A histidine near one end of a helix in Holliday junction resolvase RusA, a prophage-encoded endonuclease from Deinococcus, offered the binder a ring suited to both packing and hydrogen bonding. A 63-residue minibinder lay against this helix with one face of its β-sheet.

Target sequence: MLSLWIPGEALSLNNAYFNRRGGGRTLTPEGRAFKAHVKHLVLQERPALPARGRLALTLQFHGHWETKAGEPRRRDLSNAVKLLEDALFDALGMDDCRVRALSVTATQSDTPGMFVRLETI

Starting binder: MILSAEISKEEGWAIISFIDGKNIVTSFAARNDDGSVEVEVYSNNAELAKELKKALKEALESQ

Computed backbone of the complex, before any changes:
């Protein structure tokens, strides 16, 4: 199981990659830094997960998801999920196709961070 | 202890990750074409990240 709090604002997939002409994408320096941050925190936890089988992934995004008026900001949760998932599974050296249950929330908070739980089903 | 360092002179950015005691830090700095500086610091210690971000930005802007 992995259970981890990652301090800091989520980074959108759109800010972590740019598209090359003719297809494909390249990490921006911000994307590189974000993935390094995730990797170092994941490796410090020393997670013990089986090499095979199904996984349940829980993601909770805390931060500035609402305007001061309480309206949803123009931030796509799915883009934040994709980047964090990419960063997690790159850090673990695992294939994210093993995820068969996914739970995601975004919550307004003055303390930005991302909660991650990864466990066997 | 230094965990990793990456530098691109061509693109004008650097990323350094290190451990200081229990603190794990990843810093990012870039100089844009207009001369402005971008700095971001990630850490499991939020106060350290805030202080280091401010210090790096001030130091780079003074150049």
């Amino acid at each position: 199981m992995l259970s981890l709090w990652i301090p800091g604002e989520a980074l959108s997939l759109n800010n972590a990659y740019f598209n090359r002409r003719g297809g494909g994408r390249t990490l921006t320096p911000e994307g590189r830094a974000f993935k390094a941050h995730v990797k170092h925190l994941v490796l410090q936890e020393r997670p013990a997960l089986p090499a095979r089988g199904r996984l349940a992934l829980t993601l909770q995004f805390h931060g500035h998801w609402e305007t001061k008026a309480g309206e949803p900001r123009r931030r796509d949760l799915s883009n934040a999920v994709k980047l964090l998932e990419d960063a997690l599974f790159d850090a673990l050296g695992m294939d994210d196709c093993r995820v068969r249950a996914l739970s995601v929330t975004a919550t307004q908070s003055d303390t930005p961070g991302m909660f991650v739980r990864l466990e066997t089903i | 202890m230094i965990l990793s360092a990456e530098i691109s002179k061509e693109e004008g950015w650097a990323i350094i990750s290190f451990i200081d005691g229990k603190n794990i830090v990843t810093s990012f700095a870039a100089r844009n074409d207009d001369g402005s500086v971008e700095v971001e610091v990630y850490s499991n210690n939020a106060e350290l990240a805030k202080e280091l971000k401010k210090a790096l930005k001030e130091a780079l802007e003074s150049q």

All structures and binding effects here were computed, and experiments would be needed to confirm them. Each variant was built on, and compared with, the best design so far, called the incumbent.

## Trp13 to Leu

Binder Trp13, on the second strand, packed against target Pro29 and Arg32. Predicted binding after the swap to Leu was weaker. The variant could not be placed reliably on the target. Leucine probably lacked the flat face that an aromatic ring presents to proline.

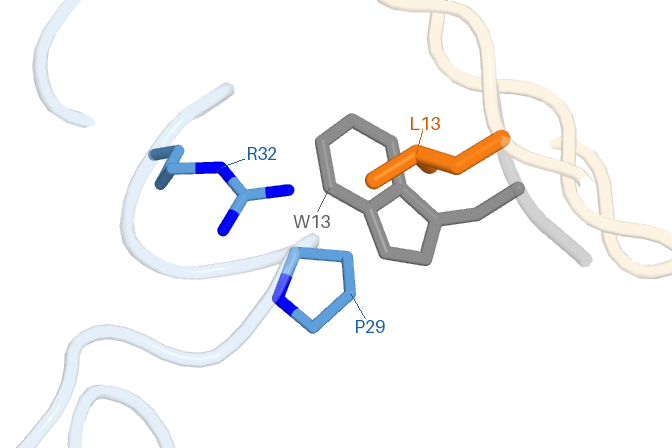
Trp13 to Leu beside target Pro29 and Arg32, with the old side chain gray, the new one orange and target residues blue. These views use one predicted model apiece and draw its polar contacts as dashes; the discussion ignores those that don't recur across predictions.

## Glu6 to Arg, Ile15 to Val

On the binder's first strand, Glu6 formed a salt bridge with target Arg32, while second-strand Ile15 rested on Pro29, Arg32 and Ala33. The pair's computed effect on binding was unfavorable, and the binding position became uncertain. Charge repulsion from Arg32, poorer packing by the shorter valine, or both could have been responsible.

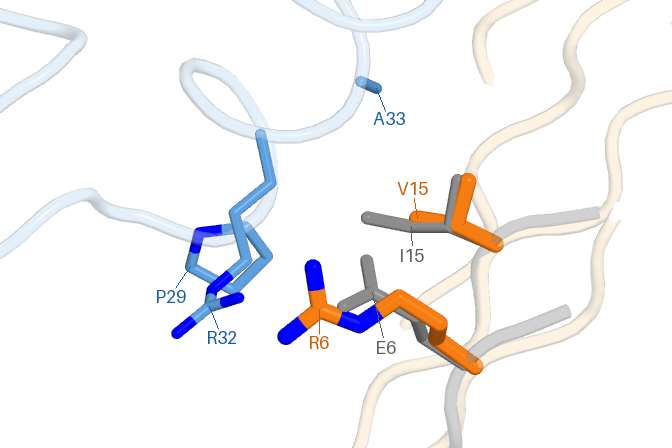
Glu6 to Arg and Ile15 to Val, overlaid on the earlier pose, with target Pro29, Arg32 and Ala33.

## Leu3 to Glu

Binder Leu3, on the first strand, lay against target His40. In predicted binding, the Glu variant matched the incumbent, which was retained. Glu3 made no lasting contact, binder Ser17 lost its hold on His40, and Ile24 left target Leu41. A new hydrogen bond from binder Thr26 to His40 may have compensated.

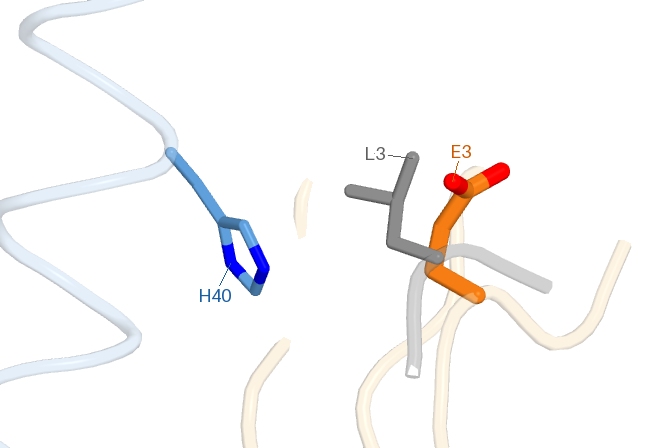
Leu3 to Glu beside target His40.

## Ser17 to Asn

Second-strand Ser17 of the binder packed on target His40 and hydrogen-bonded to it. The swap to Asn decreased predicted affinity, and no dependable pose emerged. The larger amide may have fitted poorly so close to the helix.

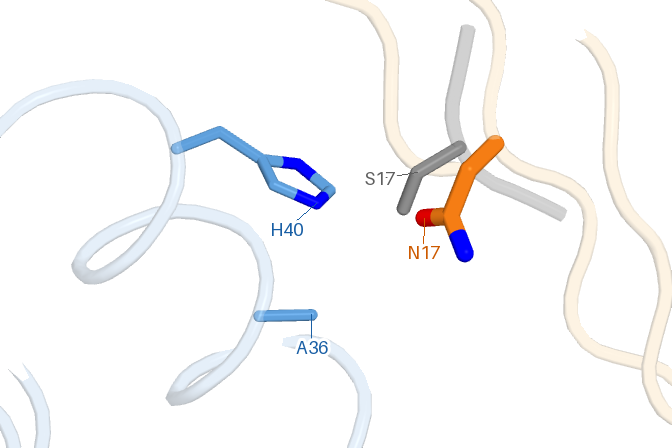
Ser17 to Asn with target Ala36 and His40.

## Lys9 to Glu

Lys9 sat in a binder loop without persistent target contact. Incorporating Glu left expected affinity about the same. The glutamate also found no partner, which probably explained why reversing the charge mattered little.

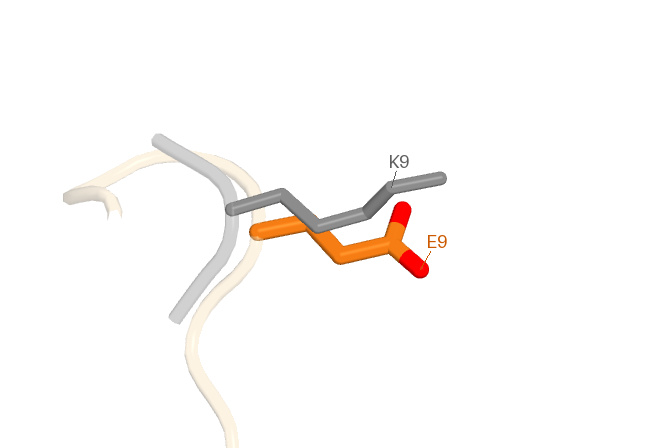
Lys9 to Glu, with no target residue near enough to draw.

## Ser4 to Val, Ile15 to Glu

First-strand Ser4 of the binder only grazed target His40, whereas Ile15 covered Pro29, Arg32 and Ala33. Together, the swaps were predicted to make the binder stick less tightly, and its placement was unresolved. Burying a carboxylate against proline and alanine was a plausible cost, though Val4 may have contributed.

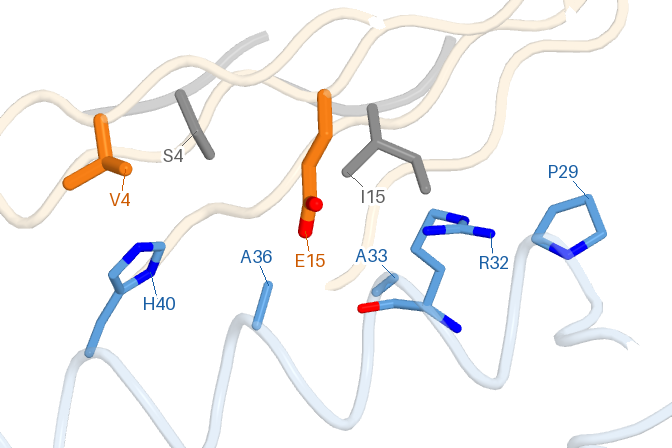
Ser4 to Val and Ile15 to Glu with target Pro29, Arg32, Ala33, Ala36 and His40.

## Glu6 to Asp

Binder Glu6 paired with target Arg32. Modelled binding after shortening it to Asp was essentially unchanged. Asp6 kept the charge but made no steady contact, suggesting that the salt bridge itself contributed little.

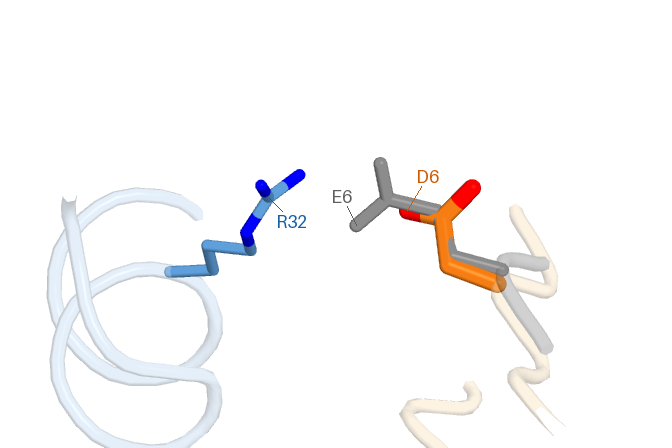
Glu6 to Asp beside target Arg32.

## Tyr42 to Gln

Tyr42, on the binder's fourth strand, packed against target Ala33, Phe34 and His37. The predicted effect of Gln was unfavorable, and the complex had no well-defined arrangement. A flexible, polar side chain was probably a poor substitute for a ring on this largely nonpolar patch.

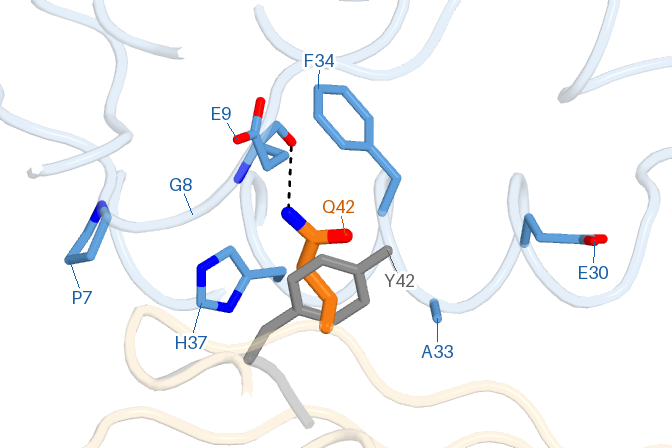
Tyr42 to Gln with target Pro7, Gly8, Glu9, Glu30, Ala33, Phe34 and His37.

## Glu6 to Thr, Thr26 to Glu

Binder Glu6 bridged to target Arg32, and third-strand Thr26 sat against Ala33 and His37. The double variant lost predicted binding relative to the incumbent and could not be positioned with confidence. Since Asp6 had given up the salt bridge harmlessly, a long, charged Glu26 in mid-interface was the likelier cause, although neither swap was tested alone.

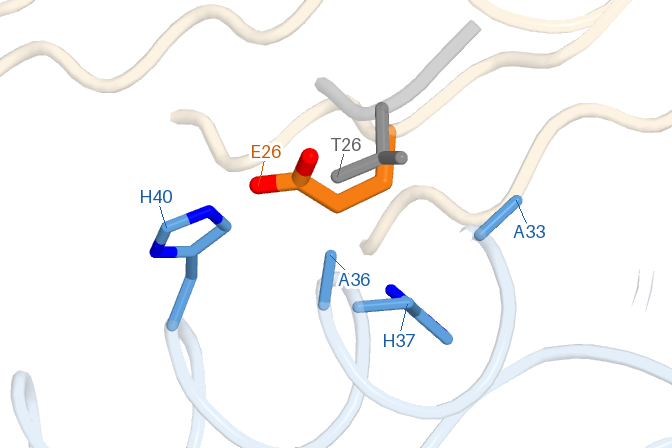
Thr26 to Glu, overlaid on the earlier pose, with target Ala33, Ala36, His37 and His40.

## Ser4 to Ala

Binder Ser4 brushed target His40. The swap to Ala did not appreciably alter computed affinity. The hydroxyl seemed dispensable here, but the variant's pose was too uncertain for its contacts to explain the result.

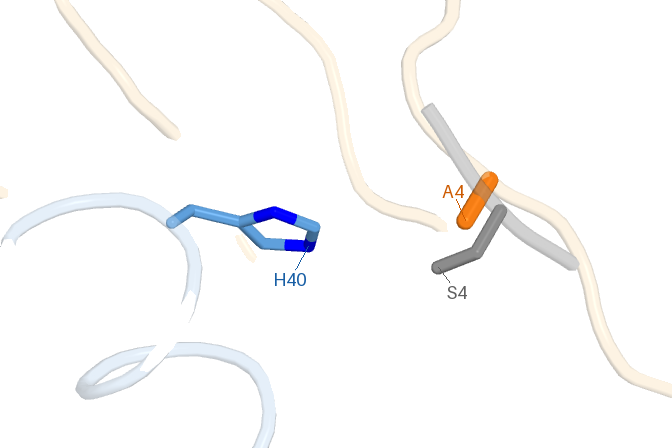
Ser4 to Ala beside target His40.

## Trp13 to Phe

Binder Trp13 spanned target Pro29 and Arg32. Incorporating Phe left predicted affinity about level. Phe13 kept Pro29 but lost Arg32. Binder Ser4 replaced Ser17 in hydrogen-bonding to target His40, while Ile24 packed on His37 and Thr26 hydrogen-bonded to it. Set beside the leucine variant, this suggested that an aromatic ring on Pro29 was what counted.

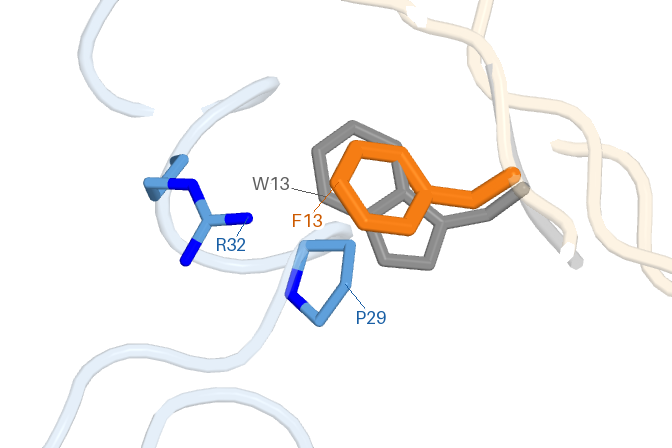
Trp13 to Phe with target Pro29 and Arg32.

## Ser27 to Val, Tyr42 to Phe

Third-strand Ser27 of the binder had no regular target contact, and Tyr42 lay on target Ala33, Phe34 and His37. The two swaps were predicted to make the binder stick far more tightly, and this variant became the incumbent.

Phe42 kept the same partners, and Val27 stayed off the target. Binder Ser4 took over the His40 hydrogen bond from Ser17, Glu6 packed on Arg32, and Ile24 reached His37. Ile15 lost target Pro29, and Asn44 lost Leu41. Removing a hydroxyl may have eased burial of the ring, and valine may have steadied the strand, but this variant could not separate the two.

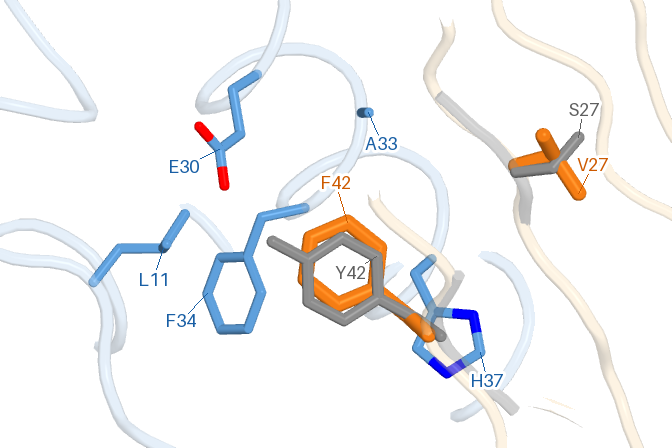
Ser27 to Val and Tyr42 to Phe with target Leu11, Glu30, Ala33, Phe34 and His37.

## Asn23 to Thr

Asn23, on the binder's third strand, did not engage the target. Predicted binding after the swap to Thr was stronger, and it was carried forward. Thr23 made no stable contact either, but binder Asn44 regained target Leu41 and Ala46 met Pro7. The benefit was probably indirect, as β-branched threonine suits a strand better than asparagine does.

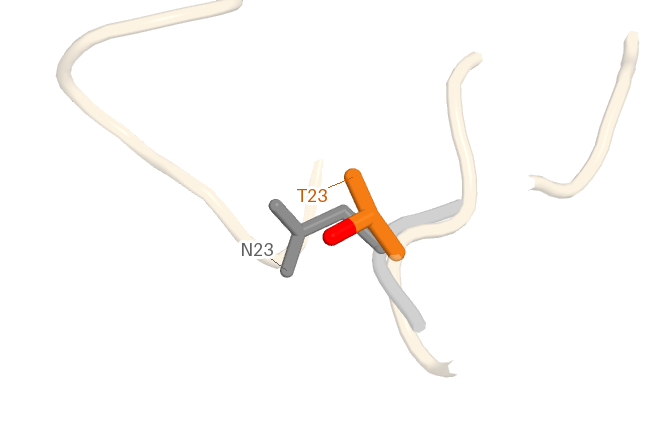
Asn23 to Thr, with no target residue within drawing range.

## Phe42 to Tyr

Binder Phe42 packed on target Ala33, Phe34 and His37. The computed effect of restoring Tyr was strongly unfavorable, so Phe stayed. Tyrosine touched the same residues and binder Ile15 even regained Pro29, so the contacts did not explain the loss. With Val27 still present, this reversal isolated the hydroxyl, which may have shed its water without finding a good partner. It also pointed to Phe42 as a major source of the earlier gain.

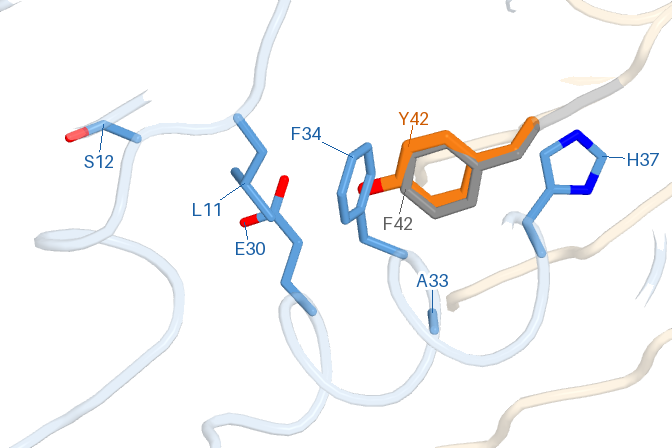
Phe42 to Tyr with target Leu11, Ser12, Glu30, Ala33, Phe34 and His37.

## Phe28 to Leu

In the incumbent, third-strand Phe28 touched target Pro29 and Glu30. The Leu variant gained in predicted binding and became the new incumbent. Leu28 kept both contacts and added Ala33, while binder Ser17 packed on His40. The smaller side chain probably let the sheet settle more snugly on the helix.

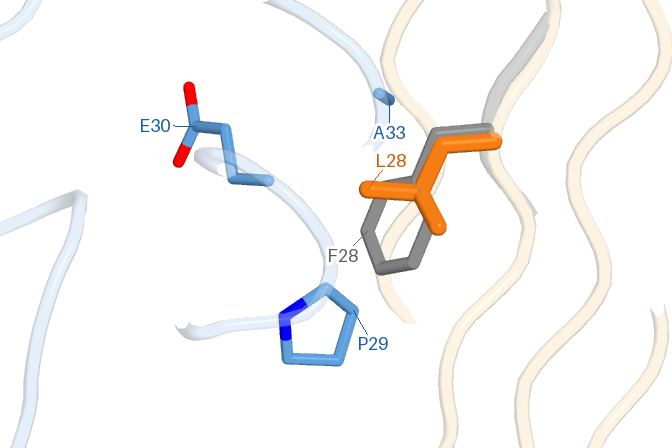
Phe28 to Leu with target Pro29, Glu30 and Ala33.

## Ile19 to Arg

Ile19, on the binder's second strand, made only glancing contact with target Gln44. The swap to Arg had no clear effect on modelled affinity. Arginine was just as loosely engaged, consistent with a tolerant position at the rim.

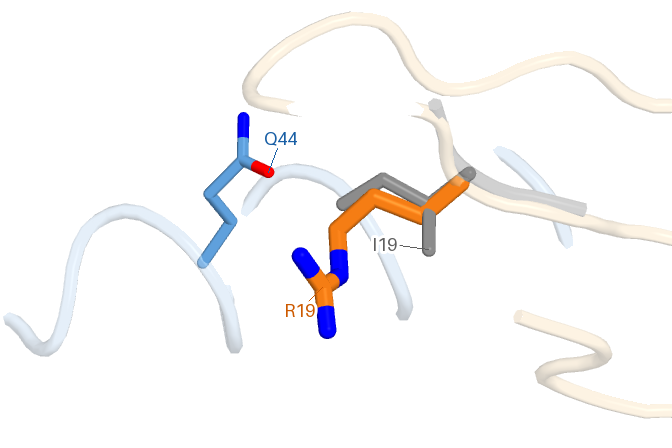
Ile19 to Arg beside target Gln44.

## Ile19 to Arg, Asn45 to Asp

Binder Ile19 skimmed target Gln44, and loop residue Asn45 had no consistent partner. Incorporating both swaps left expected affinity about the same. Arg19 again hardly met Gln44 and Asp45 remained free, so neither charge appeared to matter.

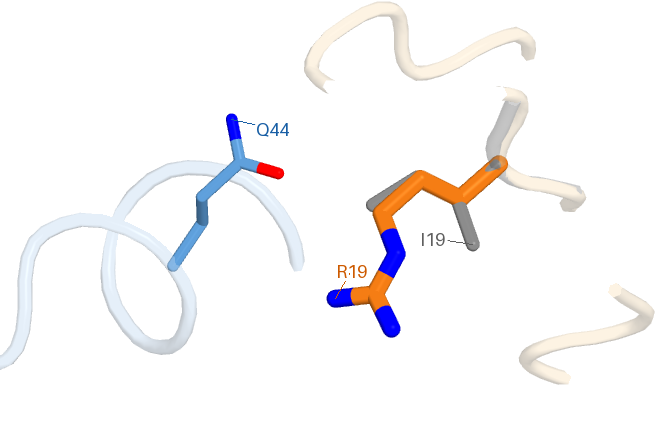
Ile19 to Arg, one of the two swaps, beside target Gln44.

## Ser62 to Ala

Ser62, near the end of the binder's helix, lay clear of the target. With Ala, the binder was predicted to stick much as before. The alanine likewise made no contact, and the incumbent stood.

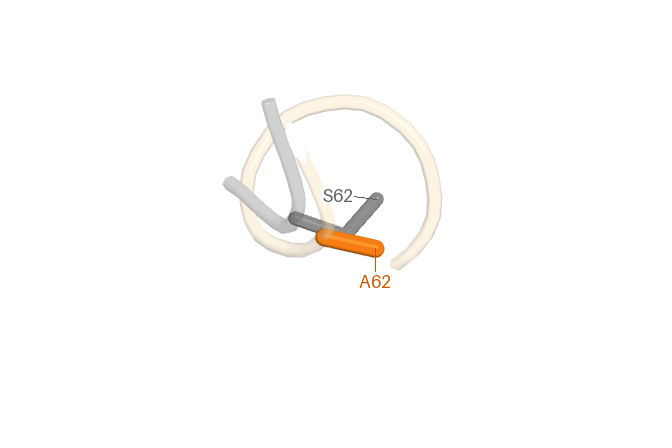
Ser62 to Ala, with no target residue close enough to show.

## The final design

The best design carried Asn23 to Thr, Ser27 to Val, Phe28 to Leu and Tyr42 to Phe. Its predicted binding was far stronger than that of the start, and its interface was modelled with confidence.

Final binder: MILSAEISKEEGWAIISFIDGKTIVTVLAARNDDGSVEVEVFSNNAELAKELKKALKEALESQ

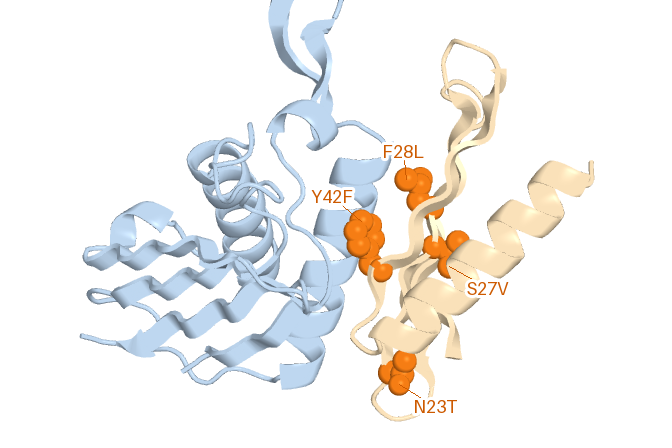
The whole final complex, with the target pale blue, the binder pale orange and side chains that differ from the start as orange spheres.

## What the target wanted

The predictions favored a mostly nonpolar sheet face along the target helix. The clearest preference was for Phe at binder position 42, against target Ala33, Phe34 and His37, where both Tyr and Gln fared worse. Around target Pro29, they favored an aromatic ring at binder position 13 and Leu over Phe at 28.

Binder Ile15 covered target Arg32 and Ala33, Thr26 packed on Ala33 and hydrogen-bonded to His37, and Ile24 spanned His37, His40, Leu41 and Gln44. Variants that altered 15 or 26 lost predicted binding, though always alongside a second swap, and 24 was never varied. Target His40 accepted shifting hydrogen-bond partners, with small Ser preferred to Asn at binder position 17.

Away from the contacts, the predictions favored strand-forming Thr23, while Val27 was never assessed alone. Charge changes at binder positions 3, 9, 19 and 45 brought no gain, and the salt bridge from Glu6 appeared optional. Binder Glu38 and Glu40 remained near the like-charged target Glu30, an untested possible liability. The main things to avoid appeared to be losing the ring at 13 and placing polar or charged groups where the sheet pressed on nonpolar parts of the helix.